How does a small protein hold on to a surface that offers both greasy side chains and exposed polar backbone? That was the problem posed by this site on 4a-hydroxytetrahydrobiopterin dehydratase from Oceanospirillaceae, where a helix lay beside the edge of a strand. Hydrophobic groups gain from being covered, but any polar group buried along with them needs a partner to replace the water it loses.

The target had this sequence: MFRLRIQTMSDDRIDDARLQSWLAEHPHWTPVMVAGVPALQRSITLNNFSAALHLANSIAVHAEQQNHHPQLTLSWGKLEVLWWSHDVQGISARDLRLAAQTDREVAETQRRSPV

The starting design was an 80-residue minibinder: SEEQVRRLLERLRAILASLIERRASLSPEEKAARAELVDEALAAIEEFADRPPGPEPVLEIISEEPGRIIVKAAGFVIEL

Predicted structure:
């Protein structure tokens, strides 16, 4: 038995039609340019520093599991998340997958931080 | 609470330490130096749990290139 390593074409840069279809279903994300590279951005407001840090950690766990890492900017009561892929100089399927996972973590964090 | 922030920072430290350890291009000495800087940076931001809110970032984790991550915190700039 030999180990199979598969490079999937779904990790290539996504086309505009796929991106627009995805954005219609994920309205919290905004396409932005970061130093000339397309990325997905979401900013999340939270009650305090601890909540923002907890959310950042939850996202980081997924990033580690998939070996693909976002840009995270943490302020008191705020977390900004950027997903993009340097190897394709833009947005790939990895970014869509992890942005959707980020949405689930945001929903969970907001549920765990009651007023 | 301050204790909850401390626990969350320790979990983040473990994640960053794992990233450092996976850097095949770094010597053991270079990995240790980066881990020490991460420890110092995260310790420095623990006090922010009790401070009034401000507009400036407290912590940035930036993915610059495949497998290259930069941590900016409390005046530190650390390439993992």
């Amino acid at each position: 038995m030999f180990r199979l390593r598969i490079q999937t074409m779904s990790d290539d840069r996504i086309d505009d039609a796929r991106l627009q279809s995805w954005l219609a279903e994920h309205p919290h994300w905004t396409p932005v340019m970061v130093a000339g590279v397309p990325a997905l951005q979401r900013s999340i407001t939270l009650n305090n520093f601890s909540a923002a840090l907890h959310l950042a950690n939850s996202i980081a766990v997924h990033a580690e599991q998939q070996n693909h890492h976002p840009q995270l900017t943490l302020s008191w009561g705020k977390l900004e998340v950027l997903w993009w892929s340097h190897d394709v100089q833009g947005i790939s399927a990895r970014d869509l997958r992890l942005a959707a996972q980020t949405d689930r973590e945001v929903a969970e964090t907001q549920r765990r931080s009651p007023v | 609470s301050e204790e909850q922030v401390r626990r969350l920072l320790e979990r983040l430290r473990a994640i960053l330490a794992s990233l450092i350890e996976r850097r095949a291009s770094l010597s053991p000495e270079e990995k240790a130096a980066r881990a020490e800087l991460v420890d110092e940076a995260l310790a420095a931001i623990e006090e922010f749990a009790d401070r009034p809110p401000g507009p400036e970032p407290v912590l940035e984790i930036i993915s610059e290139e495949p497998g290259r991550i930069i941590v900016k915190a409390a005046g530190f700039v650390i390439e993992l």

In that design, the binder's first helix lay along the target's helix, from F49 to E64, while its first strand paired with the target's strand at L72 and L74. All the structures and binding effects here are computed estimates, and only experiments could confirm them. Each mutant was compared with the parent sequence, meaning the best design up to that point.

The first swap, L to F at position 59, was expected to leave affinity essentially unchanged. In the binder's first strand, either residue rested against the target's L74 and hydrogen-bonded to it backbone to backbone. New hydrogen bonds appeared elsewhere, from binder S18 to target E64 and binder E60 to target T73, while binder I15 lost touch with target E64. The parent sequence stayed as it was.

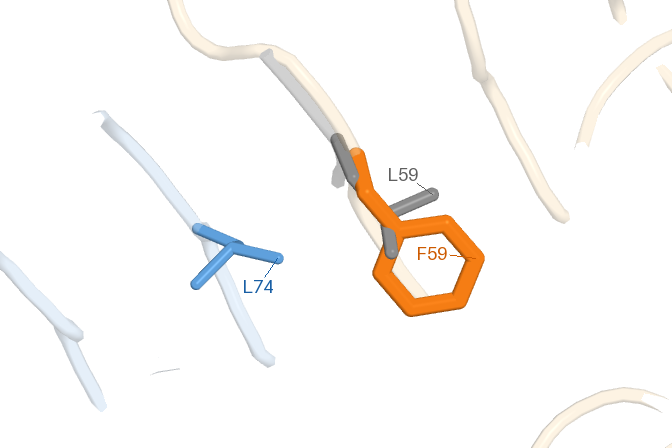
L to F at position 59 beside target L74, with the old side chain gray, the new one orange and target residues blue. These views use one predicted model apiece and draw its polar contacts as dashes; some don't hold up in repeat predictions, and the text doesn't count them.

Changing L to A at position 9 was expected to reduce affinity. This leucine in the binder's first helix had covered the target's L53, which alanine could hardly reach. The lost hydrophobic contact probably outweighed a new one between binder I45 and target F49, and the leucine was kept.

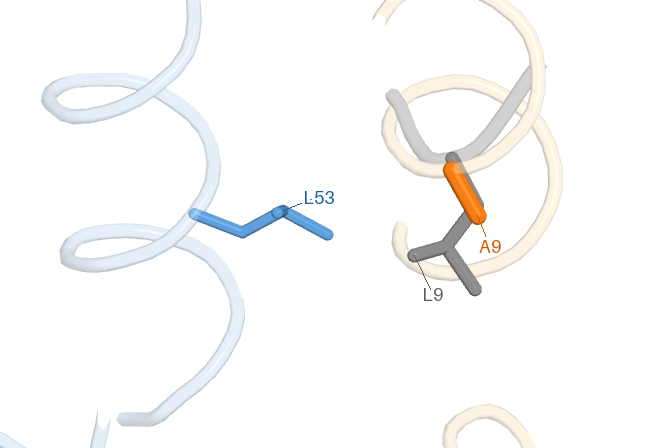
L to A at position 9, with target L53.

For L to R at position 19, the prediction was little change in affinity. Farther along the same helix, leucine had leaned on the target's E64 and H69, whereas arginine hydrogen-bonded to the target's N67. Packing seemed to have been traded about evenly for a polar contact, and the swap was not adopted.

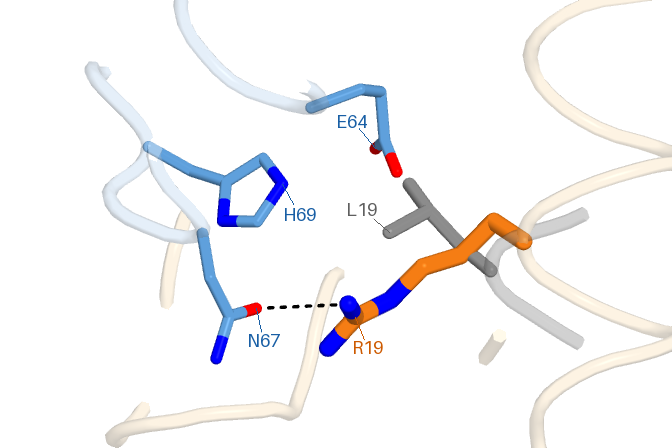
L to R at position 19, with target E64, N67 and H69.

Next came Q to E at position 4, which was expected to enhance affinity. Both side chains hydrogen-bonded to the target's S50, so the contacts alone did not explain the gain. A charged acceptor may have made the better bond, or the negative charge may have steadied the start of the binder's helix. This mutant became the parent sequence.

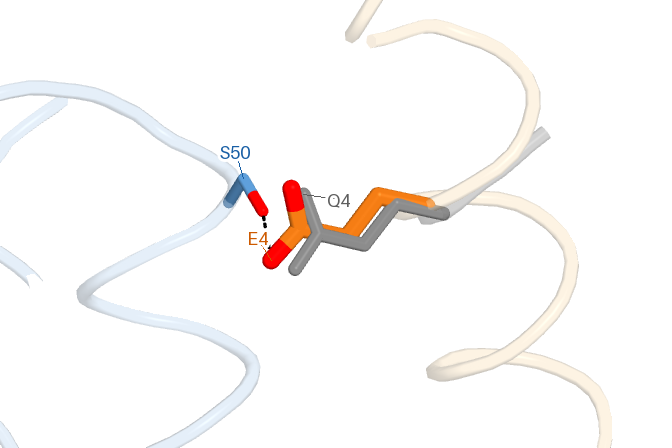
Q to E at position 4, with target S50.

With E to D at position 56, affinity was expected to hold steady. This binder loop residue only grazed the target's S75 in either form, so shortening it while keeping its charge presumably cost little. The parent sequence was retained.

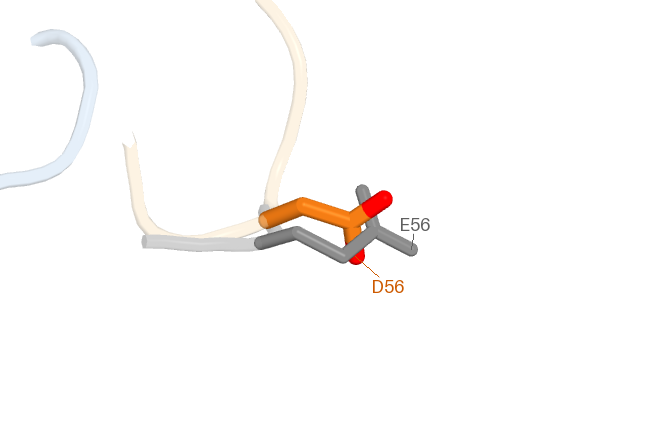
E to D at position 56, with no target residue near enough to be drawn.

Swapping V to T at position 77 also made no appreciable difference to predicted affinity. Neither residue, in the binder's third strand, had a lasting contact with the target. Binder E64 picked up a backbone hydrogen bond to target H86, but the swap was not carried forward.

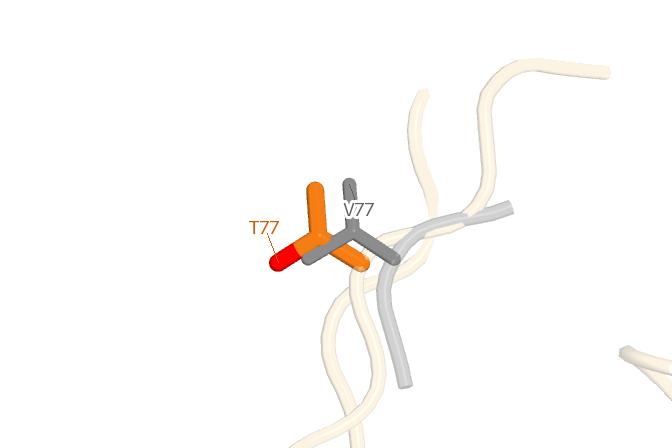
V to T at position 77, with no target residue close enough to show.

The mutant with I to P at position 61 was expected to reduce affinity sharply. Isoleucine in the binder's first strand had both packed against the target's L72 and paired with its backbone. Proline, which has no amide hydrogen to donate, kept neither contact. The binder shifted on the target, and its E4, V5 and P57 lost their holds on target S50, F49 and T73, respectively. The strand pairing apparently helped position the whole binder, and isoleucine stayed.

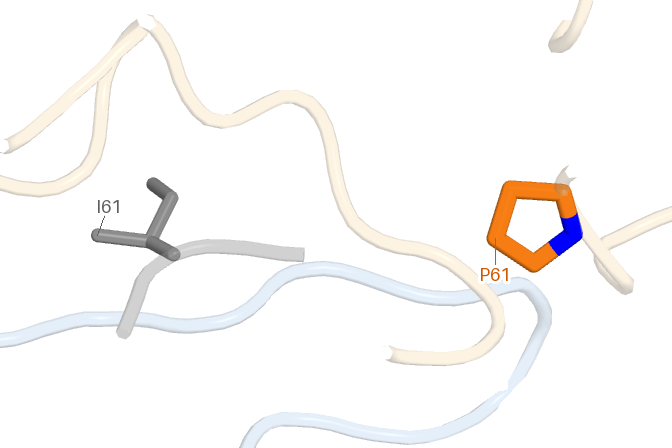
I to P at position 61, with the old binder laid onto the new pose and no target residue near enough to be drawn.

A large drop in affinity was also expected for P to N at position 57. In the loop leading into that strand, proline had sat against the target's T73, while asparagine merely brushed target F49, L74 and S75. Next door, binder V58 lost its packing on F49 and its backbone bond to L74. The rigid ring had probably held the start of the strand in place, and it was retained.

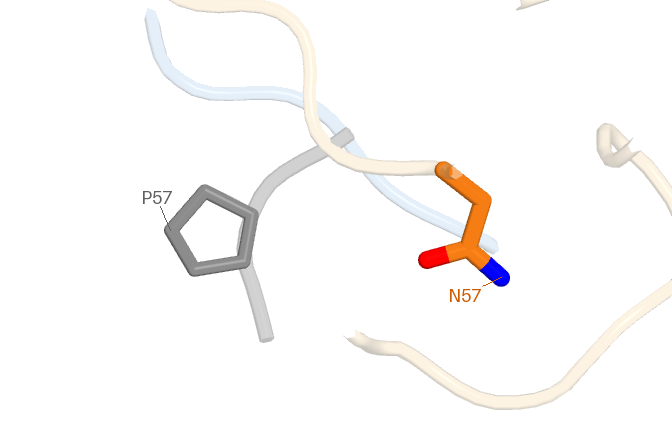
P to N at position 57, with the old binder overlaid on the new pose and no target residue within drawing range.

Turning E to S at position 60 was expected to reduce affinity. The binder's glutamate had lain across the target's T73, but serine made only glancing contact with target L72 and T73. Although binder E64 again gained its backbone bond to target H86, this strand position seemed to need a longer side chain. The mutant was set aside.

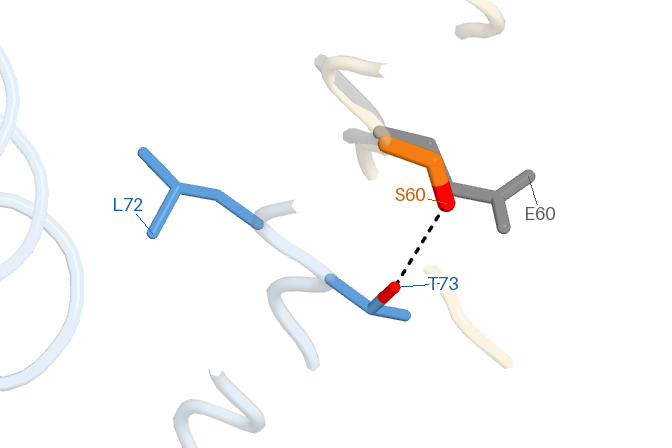
E to S at position 60, with target L72 and T73.

Lower affinity was likewise expected from P to I at position 66. Proline, in the loop after the binder's first strand, had rested on the target's H86, and isoleucine lay against target D87 instead. A hydrocarbon is a poor partner for a carboxylate, and the loop may also have missed proline's stiffness. The parent sequence stood.

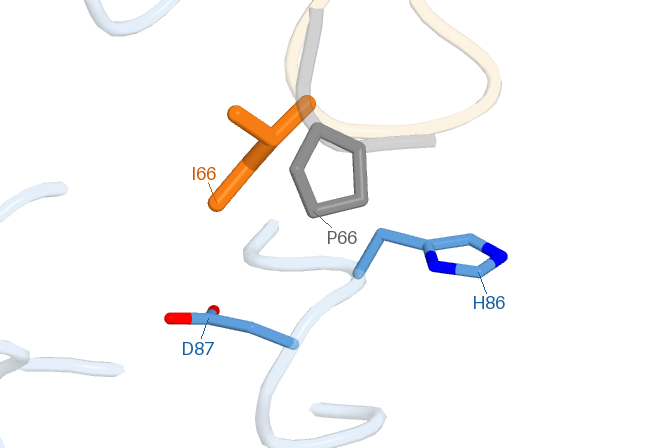
P to I at position 66, with target H86 and D87.

One mutant combined E to Q at position 4, I to R at position 62 and E to Y at position 65, and it was expected to reduce affinity. The binder's Q4 still bonded to target S50, and R62 still packed against target Q71. Y65 stayed against target H86 but lacked the glutamate's backbone hydrogen bond to it. Meanwhile, binder E60 gave up packing on target T73 for a hydrogen bond to Q71. Undoing the earlier gain at position 4 plausibly contributed, but the effects could not be separated, and none of these swaps was kept.

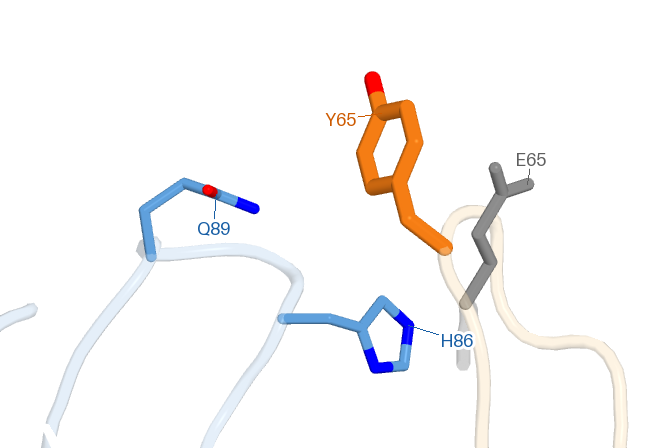
E to Y at position 65, with target H86 and Q89.

The swap of L to M at position 19 was expected to enhance affinity. Methionine packed against the target's E64 just as leucine had, and the differences lay elsewhere on the binder's helix. Its I15 left target E64 and gained contact with N57 and V61, and its E4 now packed against target S50 instead of hydrogen-bonding to it. A flexible, unbranched, nonpolar side chain may have let the helix settle more snugly, a benefit that charged arginine had not delivered. This became the new parent sequence.

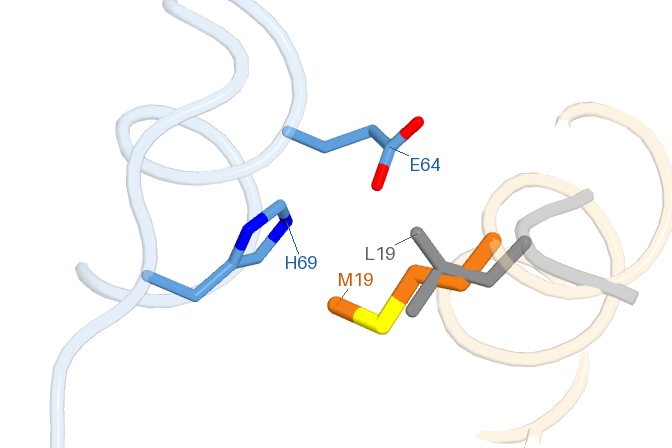
L to M at position 19, with target E64 and H69.

Making the swap L to F at position 8 was expected to reduce affinity greatly. The binder's leucine had nestled among the target's S50, L53 and H54, with its backbone hydrogen-bonded to target N57. With phenylalanine, no reliable bound arrangement emerged, so its contacts could not be read. The ring was perhaps too bulky for that space, and leucine remained.

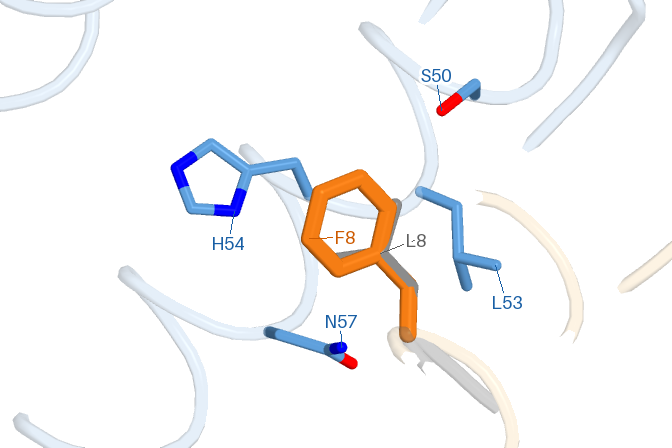
L to F at position 8, with target S50, L53, H54 and N57.

Affinity was expected to be much the same with E to Y at position 64. This binder strand residue hydrogen-bonded to the target's H86 through its backbone, which tyrosine could do equally well. The side chain seemed to matter little, and the parent sequence was unchanged.

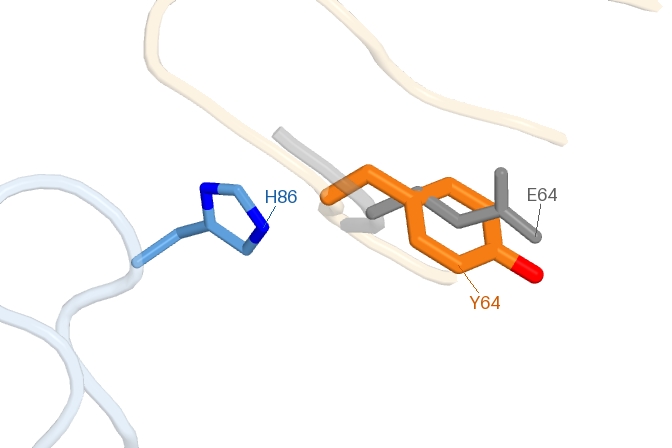
E to Y at binder position 64, with target H86.

Together, R to V at position 51, P to A at position 52 and E to D at position 65 were expected to have little effect on affinity. The two binder loop residues gave up what had been only faint contact with the target's W76, and position 65 remained barely in reach of target H86. Binder S63 gained a hydrogen bond to the backbone of target H69. Little of substance seemed to have been exchanged, and the swaps were dropped.

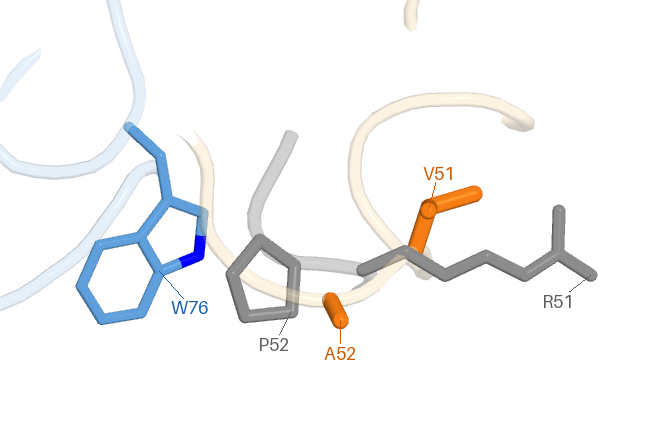
R to V at position 51 and P to A at position 52, with target W76.

The combination of L to D at position 8, E to Y at position 56 and P to G at position 66 was expected to reduce affinity. The binder's aspartate kept the contacts with target L53, H54 and N57 and added a hydrogen bond to H54, but no longer packed against S50. Y56 hardly touched target S75, and G66 let go of target H86. Elsewhere, binder E4 and I15 lost packing on target S50 and N57, while binder S63 and E65 gained contacts with target H69 and H86. Partly burying a charge and loosening the loop were both plausible costs, though neither was isolated. The parent sequence was kept.

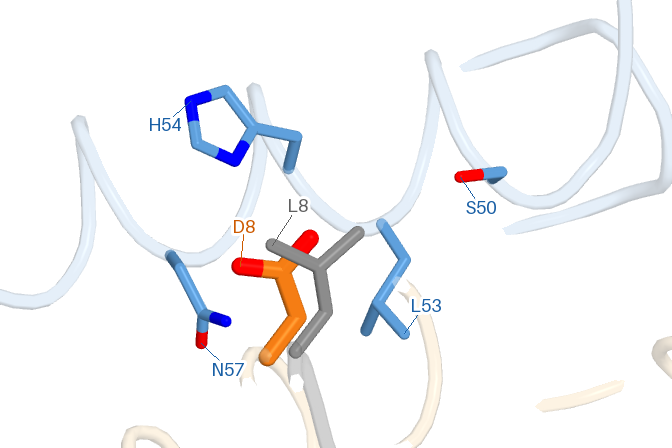
L to D at position 8, with target S50, L53, H54 and N57.

A mutant carrying L to F at position 59, E to Q at position 60 and S to P at position 63 was expected to enhance affinity substantially. Along the binder's strand, F59 preserved the contacts with target L74, and Q60 added a hydrogen bond to target T73 while still packing against it. Serine 63 had leaned on target H69, whereas proline fitted against target P70, Q71, W84 and H86 and kept the backbone bond to H86. Binder R22 lost a hydrogen bond to target N67.

Unlike position 61, position 63 had not been paired with the target's backbone, which may explain why proline could be accommodated. Since F59 alone had been neutral in an earlier parent sequence, the other swaps were the likelier sources of the gain, but neither was tested alone. All three were carried forward.

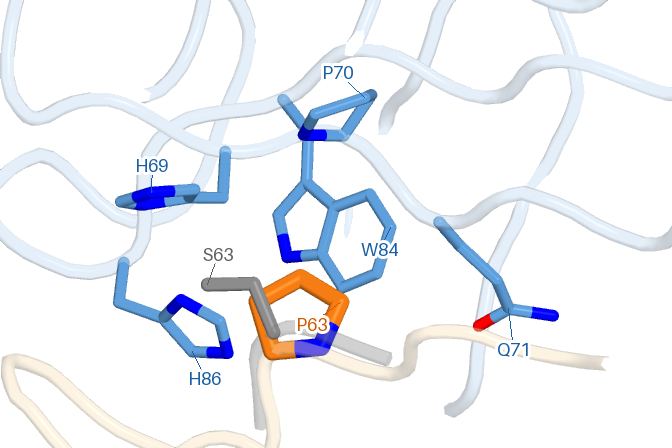
S to P at position 63, with target H69, P70, Q71, W84 and H86.

That mutant was the best design overall, with a confidently modelled interface and far higher predicted affinity than the start. It carried E4, M19, F59, Q60 and P63.

Its sequence was: SEEEVRRLLERLRAILASMIERRASLSPEEKAARAELVDEALAAIEEFADRPPGPEPVFQIIPEEPGRIIVKAAGFVIEL

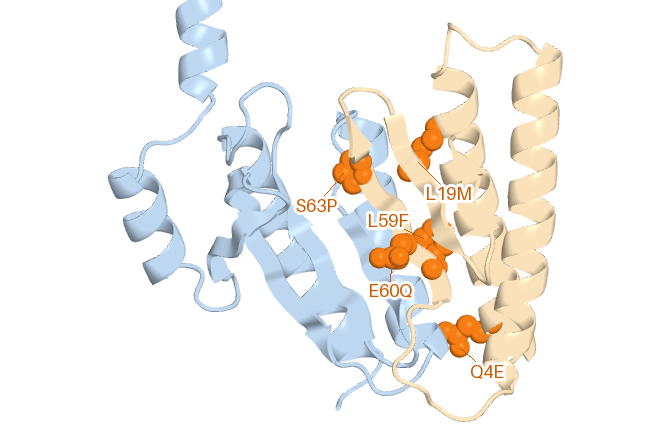
The whole final complex, with the target pale blue, the binder pale orange and the side chains that differ from the start as orange spheres.

What, then, did this target want from a binder? Along the target's helix, the predictions favored leucines at binder positions 8 and 9 to cover L53 and its surroundings, glutamate at 4 beside S50, and flexible methionine at 19 against E64. Binder V5, I15 and R22 completed that face, the arginine forming a salt bridge with target E64.

Along the target's strand, they favored unbroken backbone pairing of binder positions 58, 59 and 61 with L74 and L72, supported by proline at 57. Position 59 accepted leucine or phenylalanine, and 60 suited a long polar side chain across target T73. Proline at 66 was preferred beside target H86, as was proline at 63, at least in combination with F59 and Q60.

Binder positions 51, 52, 56, 64 and 77 appeared tolerant of the swaps that left predicted affinity unchanged. The predictions argued against short side chains at 9 and 60, replacing the prolines at 57 and 66, phenylalanine at 8, and proline at 61, where the binder's backbone had to meet the target's.